Engineer: What is the starting design, and what is its target?

The target is a KTSC domain-containing protein: MTTQFQIPEVHDLVSVTVDHVEYYGYVSSLDLDVRFLTARVEFYPGYERTFDLKDIKLVHFPEPRK

The binder is a 90-residue minibinder: MSEKVRNFLVRVRFYAEPIEGGEKLAEAVRRAENGEASLEDVLAALNAQVAFDEERVEEMPDSRMYRFALAIFMLLRQEAIELIEEQRAQ

Here is the predicted structure of the unmutated complex.
């Protein structure tokens, strides 16, 4: 039996650690090639960086109203 | 000021400075970093920012940009509330 970690989807809210500080961001794209398990995370419009999926944590809270 | 609060202020400013419409929040944060404002003043600015983003999302429900900003600032607002409660409990 395998225990799966959750893979984020595009537009998921996540947190990443940069220089020991956690920042929220949104997944803008995924690269799920077996050699390149990465996501780009957008912190604010126009600023995103690439992270390994192992370094990304899903952030989950009740959705605000839509 | 504790390191936890200082790090929180850095995190808020990280978003507030580059995001259009975040200038008042960014100023409140800078004042708090300099000891010229309180964490409660930052929370008030976060409340105003969330209200602004809520209105924009209602006006433009398909805007990823404003839904993005709304969600992030709501998370930061909740952190500010919790930090203030922690300060008062000590």

Analyst: All structures and outcomes here are computed predictions, not assay measurements. Two binder helices lie against the target's aromatic-rich strands. On helix 1, R11 and Y15 hydrogen-bond to the target backbone, while F14 sits among target aromatic rings. In the following loop, P18 and I19 meet target Y44. Helix 4 places F68 against target Y26, E42, F43 and Y44, and gathers I72, L75 and E79 around target Y24.

Engineer: Is the first trial, Y15M+R67W+E79W, affinity-enhancing, affinity-reducing or neutral?

Analyst: Strongly affinity-reducing, by prediction. Binder Y15 and E79 both pack against target Y24 and hydrogen-bond to it, whereas R67 only grazes target Y26. The variant has no reliable placement. Disrupting the hold on Y24 is a plausible cause, but the substitutions cannot be judged separately.

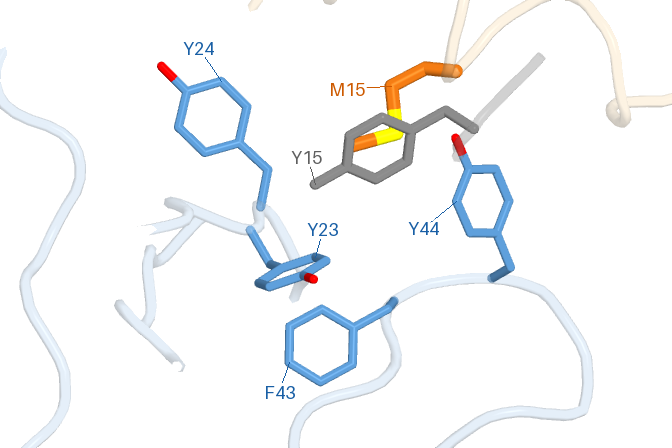
Y15M beside target Y23, Y24, F43 and Y44, with the old side chain gray, the new one orange and target residues blue. Only one of the repeated predictions is pictured each time, with dashes for its possible hydrogen bonds; the text goes by what most predictions agree on, which may be fewer bonds.

Engineer: Does R67K make this a weaker binder?

Analyst: Not weaker, just about equivalent in the predictions. Lysine gives up arginine's marginal touch on target Y26. Binder M65 gains contacts with target Y26 and E42, while binder R64 loses its salt bridge to E42 and binder F68 loses target E42 and F43. The starting design stays.

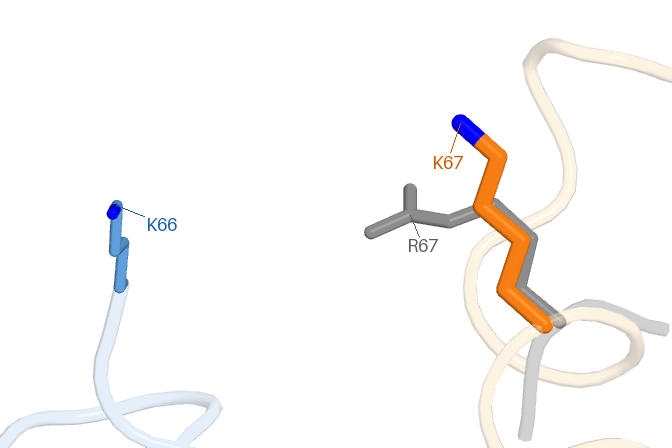
R67K shown with target K66.

Engineer: Does R11F improve complementarity at the interface?

Analyst: No, predicted binding worsens greatly. Binder R11 lies against target V21 and hydrogen-bonds to the backbone of target E22. The variant cannot be positioned with confidence, but a phenyl ring offers no equivalent hydrogen-bond donor, which suggests this strand needs a partner with a polar tip.

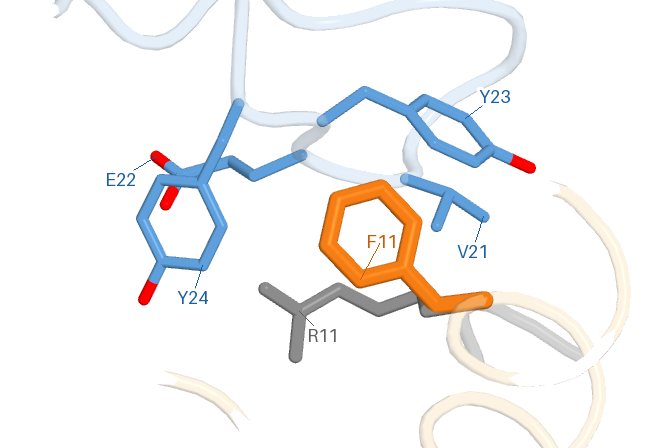
R11F laid onto the earlier design's pose, beside target V21, E22, Y23 and Y24.

Engineer: What does Y15F+R67E+E79L do to affinity?

Analyst: It lowers predicted affinity sharply, leaving no dependable pose. Phenylalanine keeps the ring of binder Y15 without its hydroxyl, and leucine removes the carboxylate of binder E79. Neither new side chain can hydrogen-bond to target Y24. That may explain the loss, although the charge reversal at binder position 67 could contribute.

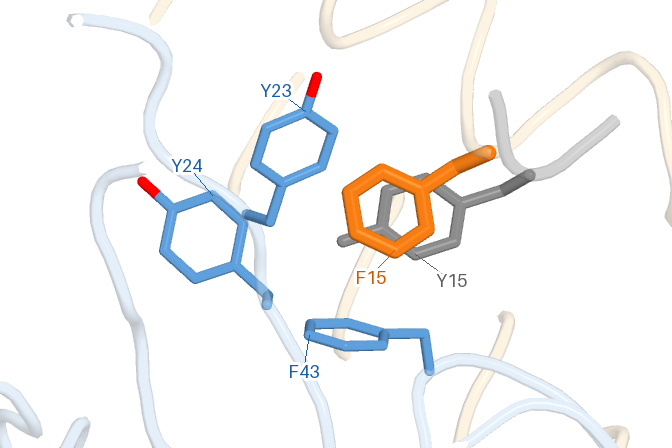
Y15F beside target Y23, Y24 and F43.

Engineer: Is F68I+M74L+L75F likely to gain or lose affinity?

Analyst: It is predicted to lose affinity. Beforehand, binder F68 covers the patch around target Y26, M74 meets target P64, and L75 nestles among target L13, Y24, V59 and F61. The new contacts are uncertain. Phenylalanine might crowd the leucine's site, but this trial isolates no substitution.

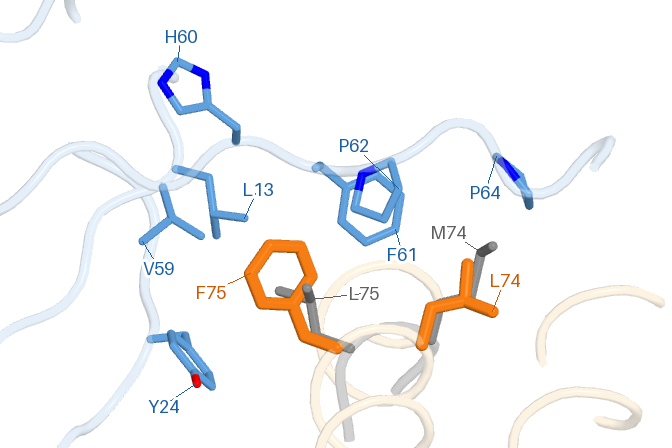
L75F and M74L near target L13, Y24, V59, F61 and P64.

Engineer: Where does R67K+A71V+E79W land relative to the best design so far?

Analyst: Far below it in predicted binding, with no trustworthy arrangement on the target. R67K alone is neutral, so suspicion falls on the other two. Valine adds branching where binder A71 meets target F61, and tryptophan replaces the glutamate that hydrogen-bonds to target Y24. Either could be responsible.

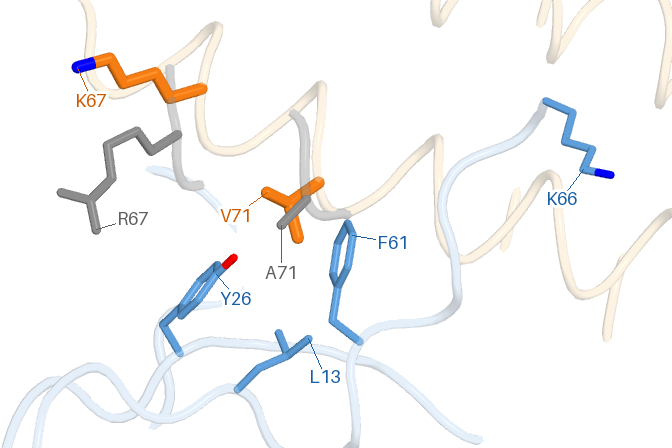
A71V and R67K with target L13, Y26, F61 and K66.

Engineer: How would you classify the effect of F14Y+R67K+M74R on affinity?

Analyst: Strongly affinity-reducing, as computed. Binder F14 ordinarily contacts target Y23, F43, Y44 and Y47, and binder M74 touches target P64. The substitutions bring a hydroxyl and a charge to those nonpolar contacts, but without a reliable pose the cause remains open.

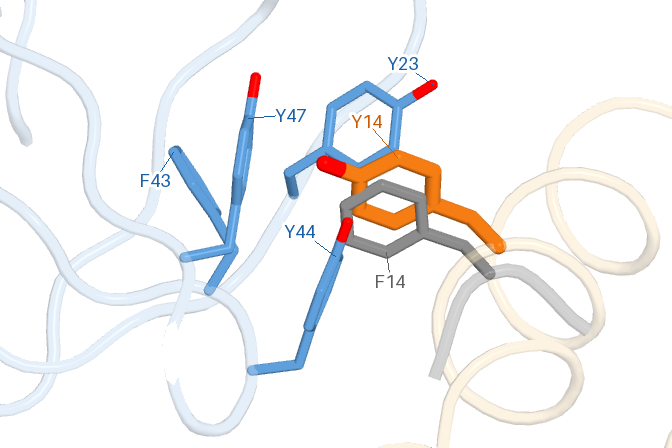
F14Y among target Y23, F43, Y44 and Y47.

Engineer: Can you tell me whether L75W weakens the binder?

Analyst: Yes, it is predicted to bind more weakly. Leucine fits between target L13, Y24, V59 and F61, whereas the tryptophan variant finds no clear seat. Both side chains are hydrophobic, so the likely difficulty is the size and shape of the indole.

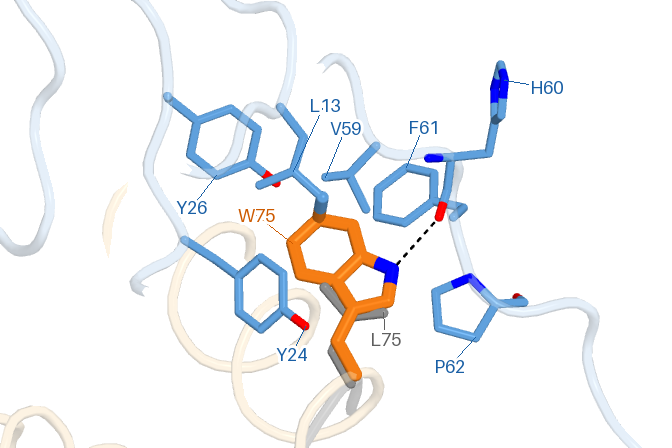
L75W with target L13, Y24, Y26, V59 and F61.

Engineer: Does P18G improve the fit to the target?

Analyst: No, modelled binding worsens. Binder P18 rests against target Y44, and the variant's placement is unresolved. Proline packs well on aromatic rings and restrains the backbone, so glycine probably costs both contact surface and loop rigidity.

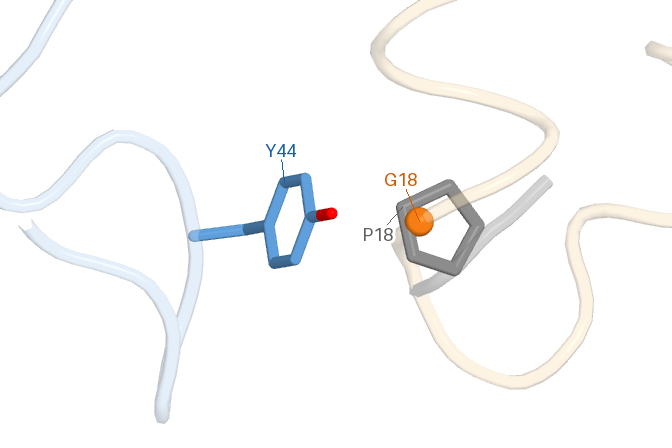
P18G beside target Y44.

Engineer: What does R11K do to the binder's affinity?

Analyst: It raises predicted affinity greatly. Lysine keeps the contact with target V21 and the hydrogen bond to the target E22 backbone, and adds packing against target Y23. Binder N7 also reaches V21, although binder R64 and F68 lose their contacts with target E42. The slimmer lysine tip may settle closer to the strand while still supplying the donor that phenylalanine lacks. R11K is carried forward.

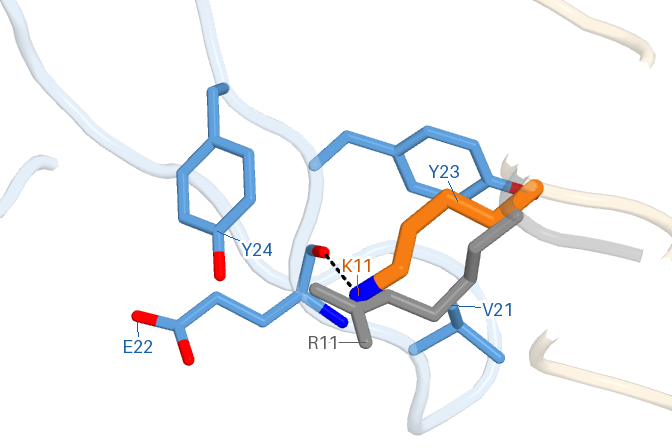
R11K beside target V21, E22, Y23 and Y24.

Engineer: On that background, is E54D likely to gain or lose affinity?

Analyst: Likely neither; predicted affinity holds. Binder position 54 is on helix 3, and neither acidic side chain makes a lasting target contact, so shortening it presumably matters little. The substitution is not kept.

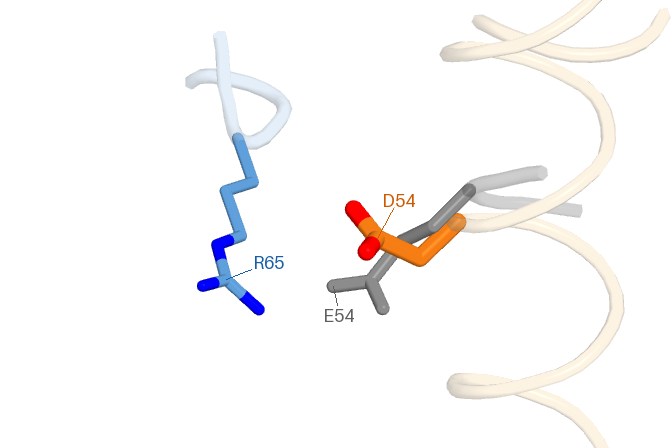
E54D shown with target R65.

Engineer: Where does F68N land against the best design so far?

Analyst: Far above it in predicted binding. In the R11K design, binder F68 touches target Y26, F43, Y44 and P45. Asparagine retains only Y26, and binder I19 loses target Y44, so the contacts do not explain the gain. Perhaps a smaller, more polar side chain lets helix 4 sit more comfortably. F68N is carried forward with R11K.

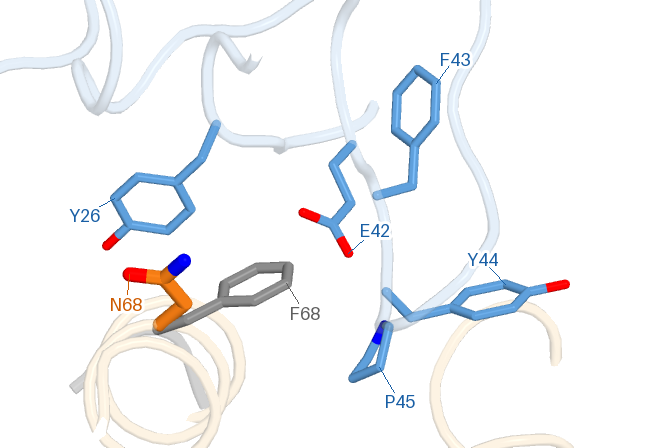
F68N near target Y26, E42, F43, Y44 and P45.

Engineer: Is F14Y+A71G+M74A affinity-enhancing, affinity-reducing or neutral?

Analyst: Affinity-reducing, according to the predictions. Binder Y14 keeps target Y23, F43 and Y44 but loses Y47. Binder G71 loses target F61 and only brushes target Y26, while A74 retains the F61 contact that methionine makes in the best design so far. Thinner packing or glycine's tendency to loosen a helix could account for it, with no single substitution established as the cause.

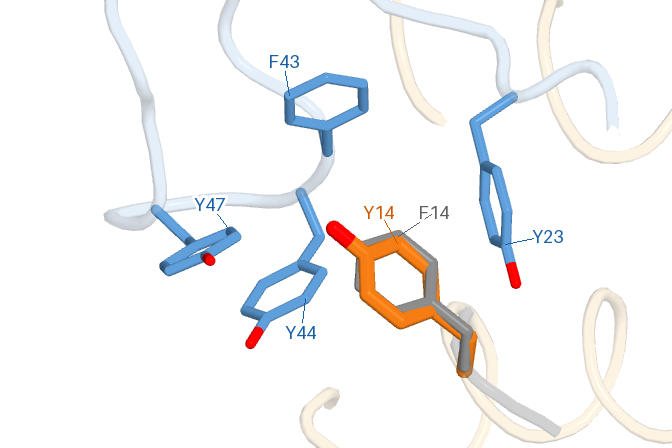
F14Y with target Y23, F43, Y44 and Y47.

Engineer: Does K11R+P18M+M74P make a weaker binder?

Analyst: Yes, a far weaker one by prediction, with no credible pose. It reverses the favorable lysine substitution beside target Y23 and removes the proline on target Y44. It also puts a proline into helix 4 where the binder meets target F61, which may distort the helix. All three could contribute.

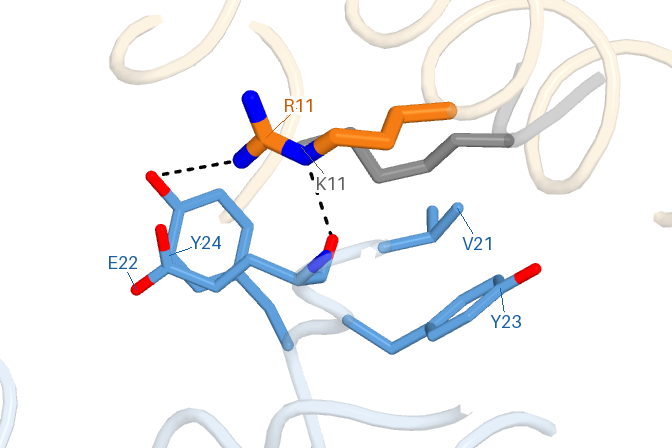
K11R beside target V21, E22, Y23 and Y24.

Engineer: Does I72M improve complementarity?

Analyst: No, computed binding worsens greatly. Binder I72 spans target Y24 and Y26, while methionine touches only Y24. Isoleucine's compact, branched shape appears to fill the space between those rings in a way that a flexible chain of similar size does not.

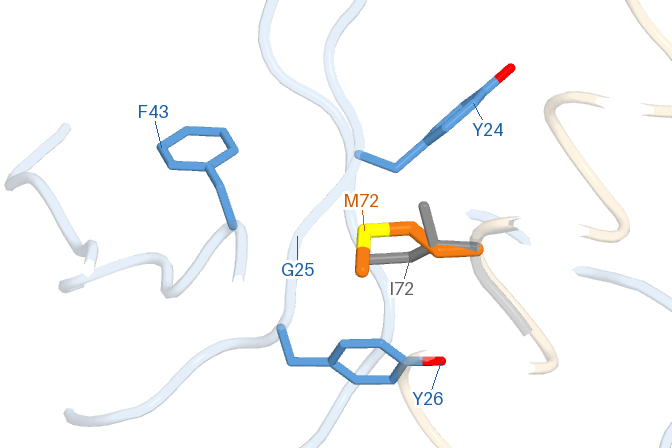
I72M near target Y24, G25, Y26 and F43.

Engineer: What does I19A+N68H+M74K do to affinity?

Analyst: It raises predicted affinity. Binder I19, which touches target P45 in the best design so far, becomes an alanine with no persistent contact. Binder H68 keeps target Y26, and binder K74 keeps target F61. Histidine offers a polar ring to the tyrosine, and lysine can lay its chain along a phenyl ring, but the contacts do not show which substitution helps. All three are carried forward.

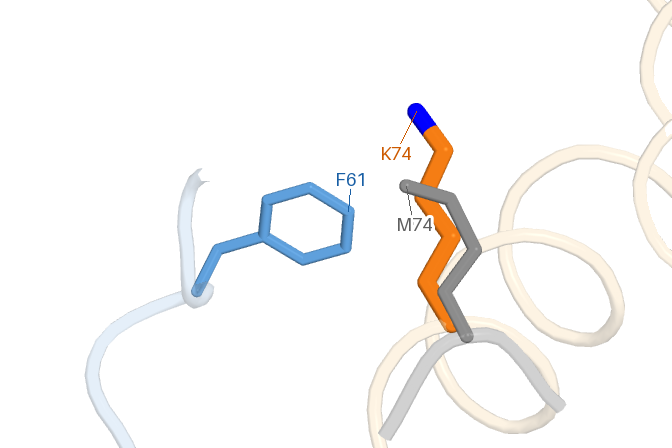
M74K beside target F61.

Engineer: Which design is best overall?

Analyst: That one, which is R11K+I19A+F68H+M74K relative to the start. Its predicted binding is far better than the starting design's, and its interface is modelled with confidence.

Its sequence is: MSEKVRNFLVKVRFYAEPAEGGEKLAEAVRRAENGEASLEDVLAALNAQVAFDEERVEEMPDSRMYRHALAIFKLLRQEAIELIEEQRAQ

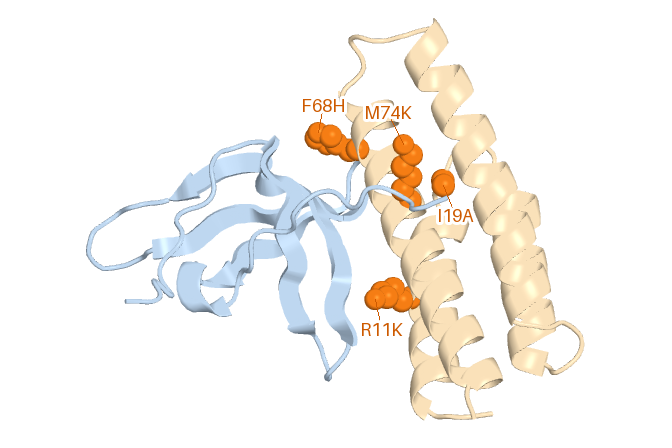
The whole final complex, with the target pale blue, the binder pale orange and side chains that differ from the start as orange spheres.

Engineer: What does this target want from a binder?

Analyst: The predictions favor closely fitted packing on its aromatic strands, supported by hydrogen bonds. On binder helix 1, that means lysine at 11, reaching the target E22 backbone while lying against V21 and Y23. Binder F14 sits in the target's aromatic cluster, and proline at 18 covers target Y44. Binder Y15 and E79 hydrogen-bond to target Y24, though the case for keeping them, like that for F14 and A71, rests on combined substitutions.

On helix 4, the predictions favor branched isoleucine at 72 across target Y24 and Y26, and leucine at 75 against target L13, Y24 and V59. Binder position 68 does well with a modest polar side chain beside target Y26: asparagine, or histidine as part of a combination. Binder A71 and K74 cover target F61.

In the binder, they disfavor phenylalanine or arginine at 11, glycine at 18, phenylalanine at 68, methionine at 72 and tryptophan at 75. Shape and polarity appear to matter more here than bulk, since a side chain that touches more of the target can still give weaker predicted binding.